# Nanobody variants against a Cys-tRNA(Pro)/Cys-tRNA(Cys) deacylase

The target was Cys-tRNA(Pro)/Cys-tRNA(Cys) deacylase from Gammaproteobacteria.

Target sequence: MSFTIRESAIMTPAIKLAKKKGVHFNVHQYEHDPANTNFGLEAAEVLGQNPNLVFKTLLFSLNGDPKKLAVAIVPVSGMLDLKAAAKAAGGKKAEMADPQIAEKTTGYIVGGISPLGQKKRLPTFLDSSAQRLETICVSAGRRGLEIELAPNDLLSLTSGQFALIAKE

Starting nanobody, numbered sequentially along the chain: EVQLVESGGGVVQPGRSLRLSCAASGFALSNYAMHWVRQAPGKGLEWIGNIYYNGETYYNPSLKSLVTISRDDSTNTLYLQMNSLRAEDTAIYYCARARFYQGRFELDYWGKGTLVTVSS

A model of the two together, with the target as the first chain:
């Protein structure tokens, strides 16, 4: 089920950014199941979306520094390749970010982290599989809230770049 | 070494309340998401609820009015309060730790469980 955000709650920073910049986007909302902690696959299943069109937003840290963060956006059907992520970010090694540090840095909660409208601008990498897609879905900043937009618009809004960072 | 030890189980009459404890060692509870899960005789696992590192709690909708999850960071102990117990609440109750990896929480360490029998 989709509806406009204005009727139910304060708009998320992600949606505010997309609206302010005038990109075309759609917002999708569903009731998140608290027992389901595989947030990206839940979104694809409940919305009836092809999992290859739904992308999860992951934070990773570089070179053993838990505060040196970057953003990876990969299909929910796959995983972040940490070696590829380190190479894309110009680092020696990468680890999945500490979730509390990720939340504090981005201003979102895990399971609902959007690449859009984060409190701190971070290096952002969108998996190259998105290049061939007309639109993709990513979290809009809350569990159960997705934003659909063109991959190139996402990169423009984040000053990000494509990279080969996903693996099966 | 990570360890989780549940306690407080036993035989209890229907309609009564019971509080289970999960003593954690080898890590700080406040740094993880912690879950309660139960398994009734001959049944699969049923998720009861969780408490995230920031203190937020979420519950199985079918149990939400009957259970409360809390923790005491000073004793590194997780609690499950259960009210208005019914025979169908007879189960082995487990606490479990979750780590966040690749966009999901995965339960990586489990306690041995504590048996609760609700019988008149």
């Amino acid at each position: 089920m989709s509806f406009t955000i204005r009727e139910s709650a304060i708009m998320t920073p992600a949606i505010k950014l997309a609206k302010k910049k005038g990109v075309h986007f759609n917002v999708h909302q569903y009731e998140h199941d608290p027992a389901n902690t595989n947030f990206g696959l839940e979104a694809a299943e409940v919305l009836g979306q092809n999992p290859n069109l739904v992308f999860k937003t992951l934070l990773f840290s570089l070179n053993g520094d838990p505060k040196k963060l970057a953003v990876a956006i990969v299909p929910v059907s796959g995983m972040l390749d940490l070696k590829a992520a380190a190479k894309a970010a110009g680092g020696k090694k990468a680890e999945m970010a500490d979730p509390q540090i990720a939340e504090k840095t981005t201003g979102y909660i895990v399971g609902g982290i959007s690449p859009l409208g984060q409190k701190k601008r971070l290096p952002t990498f969108l998996d190259s599989s998105a290049q061939r897609l007309e639109t993709i879905c990513v979290s809009a900043g809350r569990r159960g809230l997705e934003i659909e937009l063109a991959p190139n618009d996402l990169l423009s809004l984040t000053s990000g770049q494509f990279a080969l960072i996903a693996k099966e | 070494e990570v360890q989780l030890v549940e306690s407080g189980g036993g035989v209890v009459q229907p309609g009564r309340s019971l509080r289970l404890s999960c003593a954690a060692s080898g890590f700080a509870l406040s740094n993880y998401a912690m879950h309660w899960v139960r398994q009734a005789p001959g049944k699969g696992l049923e998720w009861i609820g969780n408490i995230y590192y920031n203190g937020e709690t979420y519950y199985n909708p079918s149990l939400k009015s009957l259970v409360t999850i809390s923790r005491d960071d000073s004793t590194n102990t997780l609690y499950l309060q259960m009210n208005s117990l019914r025979a169908e609440d007879t189960a082995i109750y487990y606490c479990a730790r979750a780590r966040f990896y690749q966009g999901r929480f995965e339960l990586d360490y489990w306690g041995k469980g504590t048996l609760v029998t609700v019988s008149s």

All structures and binding effects described here were computed rather than measured.

## Y to G at position 53 and Y to W at position 59

These two swaps vs. the starting baseline: far weaker predicted binding. In the binder's CDR2, Y53 had rested against the target's helical residues P99, Q100 and E103 and hydrogen-bonded to E103, while Y59 only grazed target P34. The variant could not be placed reliably on the target. Losing the ring at 53 was a likely cause, though the two effects were not separated.

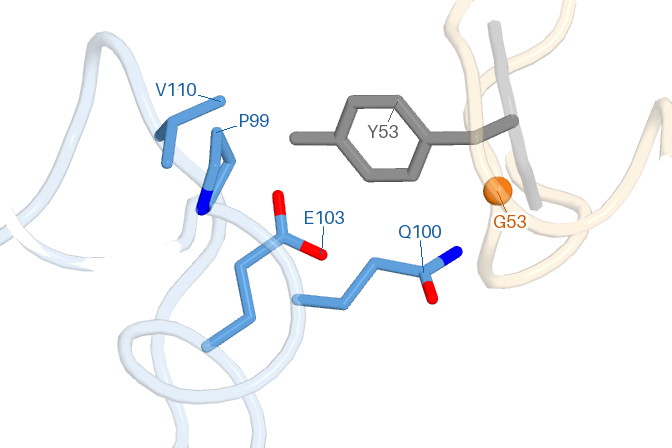
Y to G at position 53, with the old side chain in gray, the new residue in orange and target P99, Q100, E103 and V110 in blue. In every panel, a dashed line is a polar contact in that particular model; the text goes by what most predictions agree on, which may be fewer bonds.

## Y to S at position 53

On a quick pass, this swap seemed to hurt predicted binding badly. Serine kept a hydroxyl but lacked the ring that had covered the target helix, and no dependable binding mode emerged. A small polar group was apparently no substitute for that broad surface.

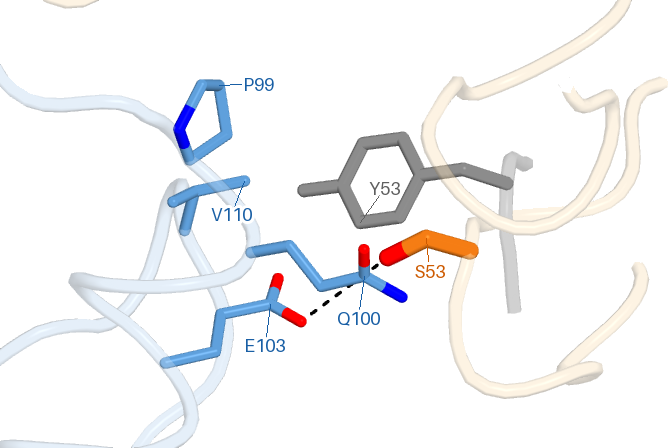
Y to S at position 53, beside target P99, Q100, E103 and V110.

## F to W at position 100

Introducing this swap was predicted to lower binding sharply. The binder's F100, in CDR3, had nestled against target F39, P99 and V110, a nonpolar patch well suited to a phenyl ring. With tryptophan the modelled complex became uncertain, perhaps because the larger indole did not fit.

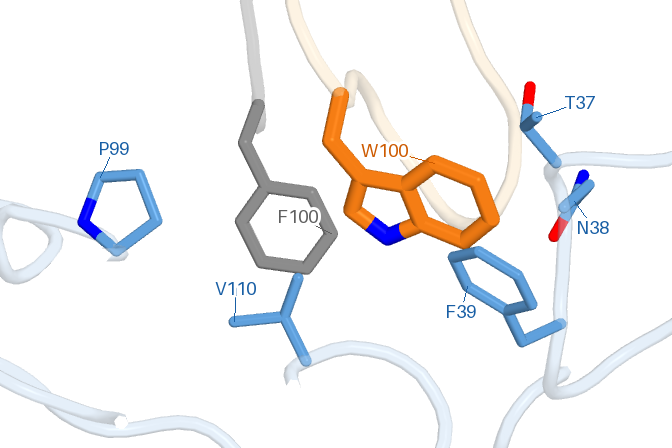
F to W at position 100, overlaid on the baseline pose with target T37, N38, F39, P99 and V110.

## Y to T at position 58

This variant looked like a large step backward in predicted binding. Y58 in the binder's CDR2 had leaned on P34 in a target loop, a common pairing of an aromatic ring with proline. Short, branched threonine may have suited that spot poorly, but there was no trustworthy structure to confirm it.

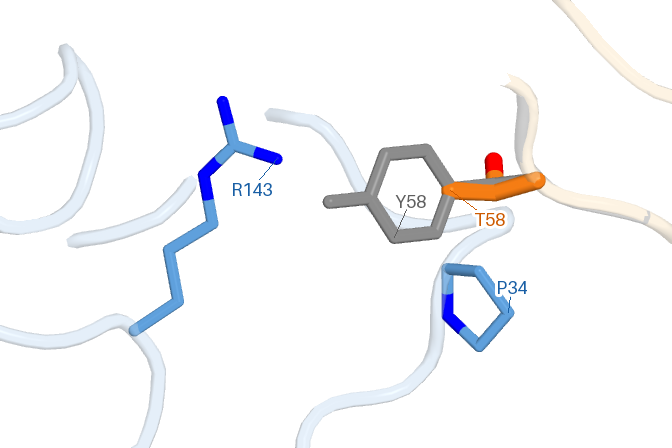
Y to T at position 58, overlaid on the baseline pose with target P34 and R143.

## S to R at position 30 and Y to W at position 52

Relative to the baseline, this pair seemed to strongly disfavor complex formation in the prediction. The binder's S30, in CDR1, had made a backbone hydrogen bond to target Q100, and Y52, in CDR2, had lain against target R143. Both swaps added bulk, and either could have cost the variant its defined position on the target.

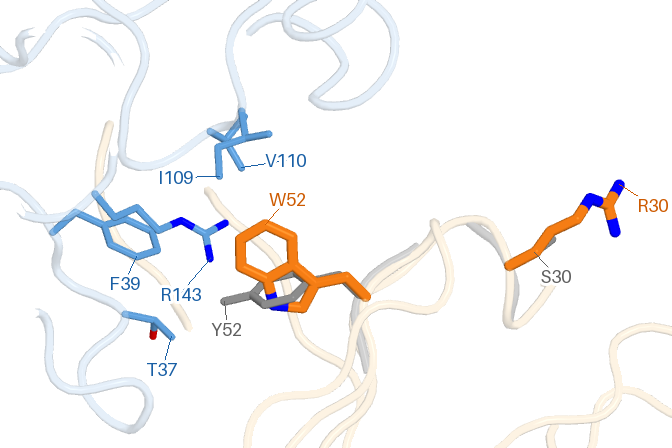
Y to W at position 52 and S to R at position 30, overlaid on the baseline pose with target T37, F39, I109, V110 and R143.

## Y to K at position 53 and Q to M at position 102

This pair vs. the baseline: much weaker computed binding. Lysine removed the binder's ring at 53, and its possible attraction to target E103 yielded no convincing complex. In CDR3, binder Q102 had touched target M79 and L80 and hydrogen-bonded to the L80 backbone, a bond that a methionine side chain could not reproduce. Either loss may have mattered.

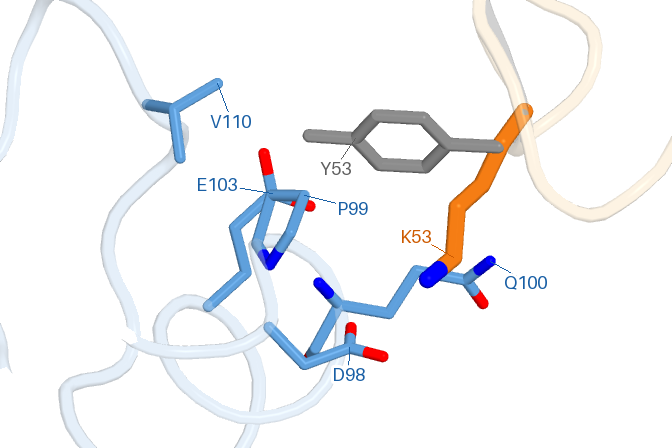
Y to K at position 53, overlaid on the baseline pose with target D98, P99, Q100, E103 and V110.

## Y to F at position 53 and Y to N at position 58

On a quick pass, these swaps seemed to help predicted binding, and both entered the baseline. Binder F53 gave up the hydrogen bond to target E103 but stayed against P99, Q100 and E103 and also reached the nonpolar V110. Binder N58 still met target P34, so that contact did not require a ring.

Elsewhere in CDR2, binder N54 gained a hydrogen bond to target E103, and binder E56 formed a salt bridge with target R143. The loop may have settled into a better fit, though neither swap could be credited alone.

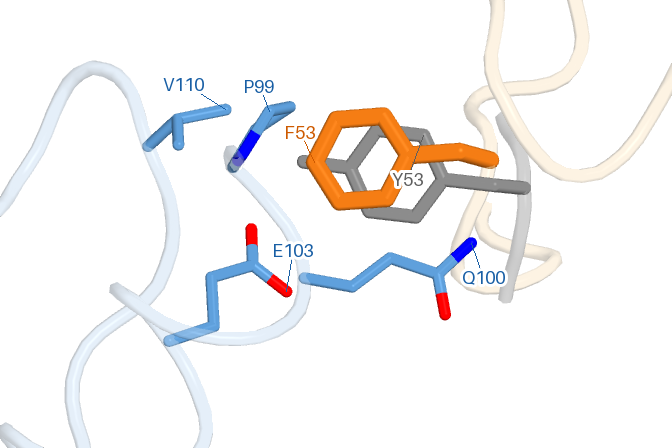
Y to F at position 53, beside target P99, Q100, E103 and V110.

## F to S at position 105

Introducing this swap was predicted to lower binding greatly. F105 in the binder's CDR3 had contacted target T37, F39 and V110 while its backbone hydrogen-bonded to T37. Serine could in principle keep those backbone bonds, yet the variant had no reliable placement, suggesting that the ring held this stretch against the target.

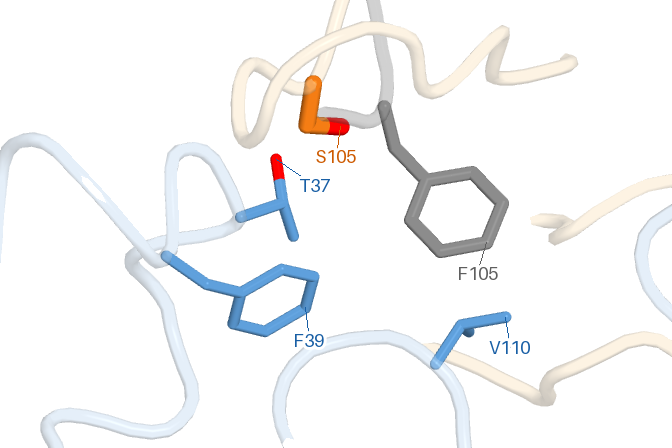
F to S at position 105, overlaid on the baseline pose with target T37, F39 and V110.

## T to I at position 57

This variant looked like an improvement in predicted binding and became the baseline. Position 57 in the binder's CDR2 made no consistent contact with the target as either threonine or isoleucine, so the contacts did not explain the gain. An indirect effect on loop shape was one possibility.

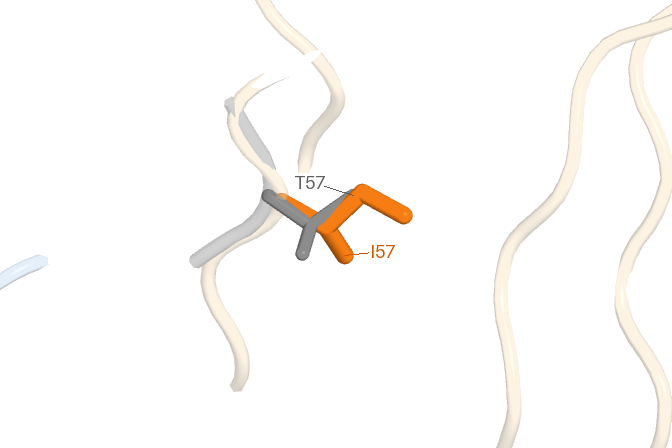
T to I at position 57, with no target residue near enough to be drawn.

## S to T at position 30 and F to W at position 53

Relative to the baseline, these swaps seemed to heavily disfavor the modelled complex. Binder S30 had bonded to target Q100 through its backbone, and binder F53 had fitted between the target helix and V110. No clear arrangement replaced those contacts. Tryptophan may have crowded the site, although the added methyl at 30 could also have contributed.

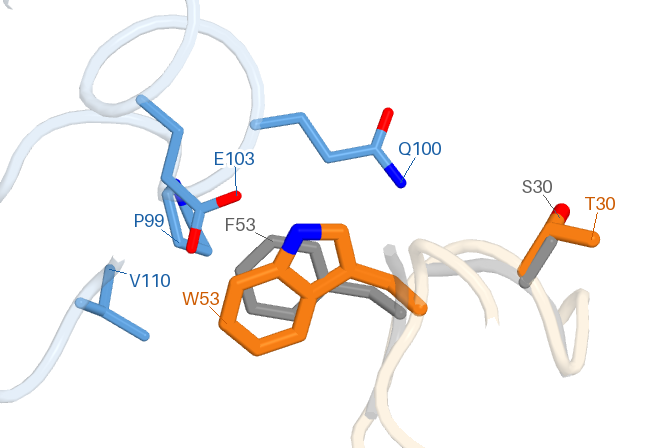
F to W at position 53 and S to T at position 30, overlaid on the baseline pose with target P99, Q100, E103 and V110.

## Y to R at position 101

This swap vs. the baseline: far weaker expected binding. Y101 in the binder's CDR3 had pressed against M96 on a target strand. Aromatic rings pair well with methionine, and a flexible, charged arginine probably made a poor replacement. The variant's position on the target was left unresolved.

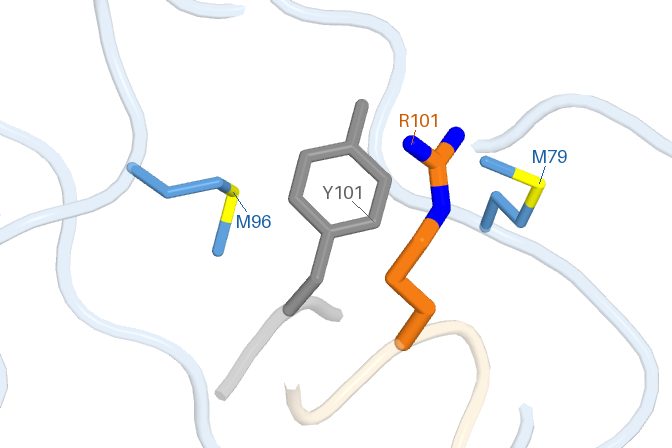
Y to R at position 101, overlaid on the baseline pose with target M79 and M96.

## Q to L at position 102 and R to L at position 104

A quick look suggested that these CDR3 swaps hurt predicted binding severely. Binder Q102 had contacted target M79, L80 and M96, bonding to the L80 backbone through its side chain and to target K56 through its own backbone. Binder R104 had lain against target N38, close to the like charge of K56. The leucines removed that charge but also both side chains' capacity for hydrogen bonding, which may explain why no credible complex formed.

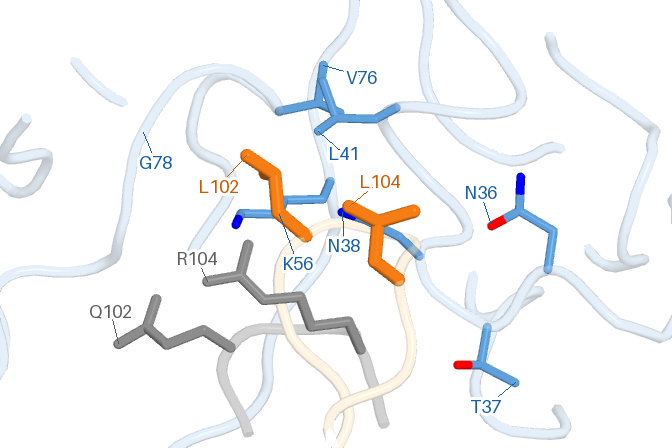
Q to L at position 102 and R to L at position 104, overlaid on the baseline pose with target N36, T37, N38, L41, K56, V76 and G78.

## F to W at position 53 and R to Q at position 104

Introducing this pair was expected to lower binding steeply. Glutamine kept binder position 104 polar without a positive charge near target K56, while tryptophan again enlarged the ring facing the target helix. The binding mode was uncertain. Two poor variants now shared W53, which cast suspicion on it without isolating its effect.

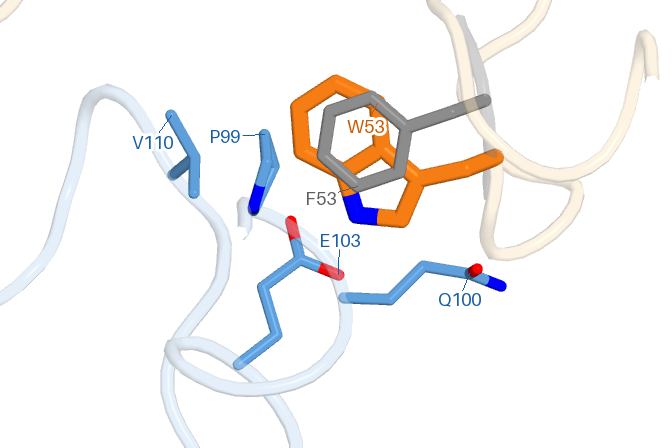
F to W at position 53, beside target P99, Q100, E103 and V110.

## Q to W at position 102 and R to Y at position 104

Frankly, this variant looked like a major step backward in computed binding. Large rings replaced the flexible binder side chains that had met the target's L80 backbone and N38, and the variant found no settled orientation. Crowding or the loss of glutamine's hydrogen bond could have been responsible.

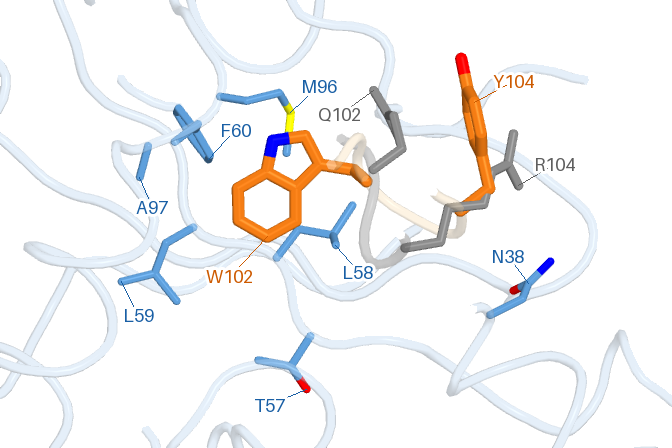
Q to W at position 102 and R to Y at position 104, overlaid on the baseline pose with target N38, T57, L58, L59, F60, M96 and A97.

## Y to D at position 52

Relative to the baseline, this swap was predicted to strongly disfavor complex formation. Binder Y52 had offered target R143 a flat aromatic surface. Aspartate offered an opposite charge instead, but gave no well-defined complex. Tyrosine's shape probably mattered more, especially as binder E56 already paired with that arginine.

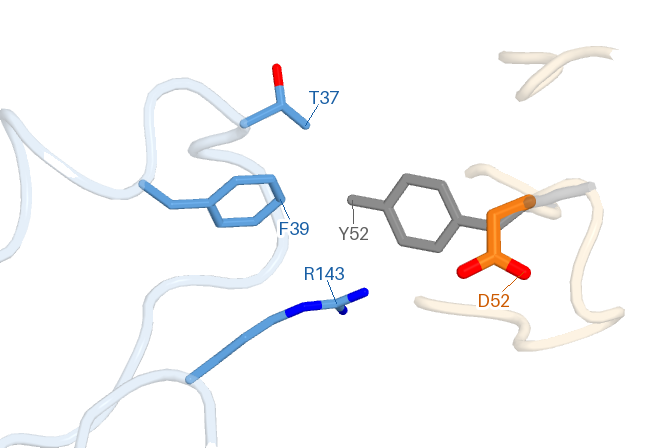
Y to D at position 52, overlaid on the baseline pose with target T37, F39 and R143.

## S to Y at position 30 and F to Y at position 53

These swaps vs. the baseline: much weaker modelled binding. One put a large ring where binder S30 had bonded to target Q100, and the other restored a hydroxyl near target E103. The resulting contacts could not be assigned reliably. The starting design had accommodated Y53, so Y30 was a plausible culprit, though the reversal at 53 may have added to the loss.

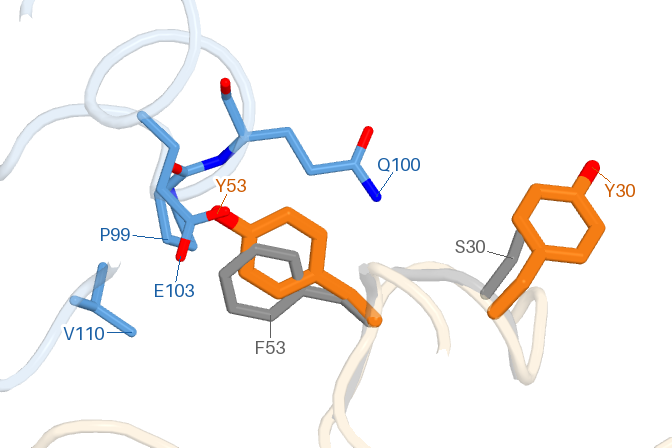
F to Y at position 53 and S to Y at position 30, overlaid on the baseline pose with target P99, Q100, E103 and V110.

## The final baseline and what the predictions favored

The best design carried Y to F at position 53, T to I at position 57 and Y to N at position 58. It ranked far above the start, and its interface was predicted with moderate confidence.

Final sequence: EVQLVESGGGVVQPGRSLRLSCAASGFALSNYAMHWVRQAPGKGLEWIGNIYFNGEINYNPSLKSLVTISRDDSTNTLYLQMNSLRAEDTAIYYCARARFYQGRFELDYWGKGTLVTVSS

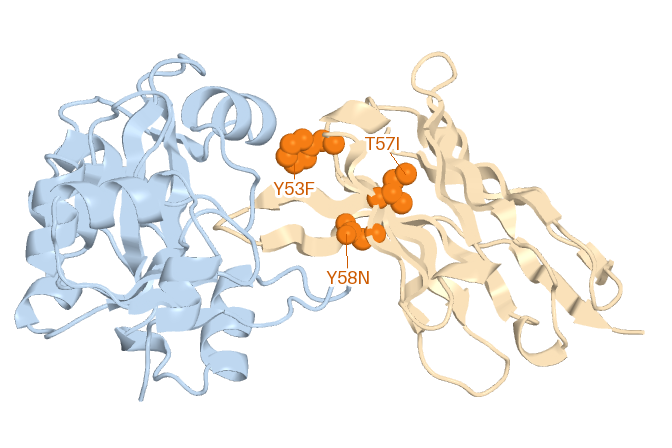
The whole final complex, with the target in pale blue, the binder in pale orange and side chains that differ from the start as orange spheres.

The predictions favored a binder with aromatic rings of particular sizes: F53 against the target helix and V110, F100 and F105 around target F39 and V110, Y101 on target M96, and Y52 on target R143. Binder W47, in the framework, and N58 covered target P34, while I57 helped without a steady contact.

Polar links completed the modelled interface, joining binder S30 to target Q100, N54 to target E103, E56 to target R143, Q102 to target K56 and L80, and the F105 backbone to target T37.

The predictions argued against serine at binder positions 53 or 105, tryptophan at 100, threonine at 58, aspartate at 52 and arginine at 101. Tryptophan at 52 or 53 and replacements of S30, Q102 or R104 also fared poorly, but only in paired swaps, so their individual costs remained uncertain.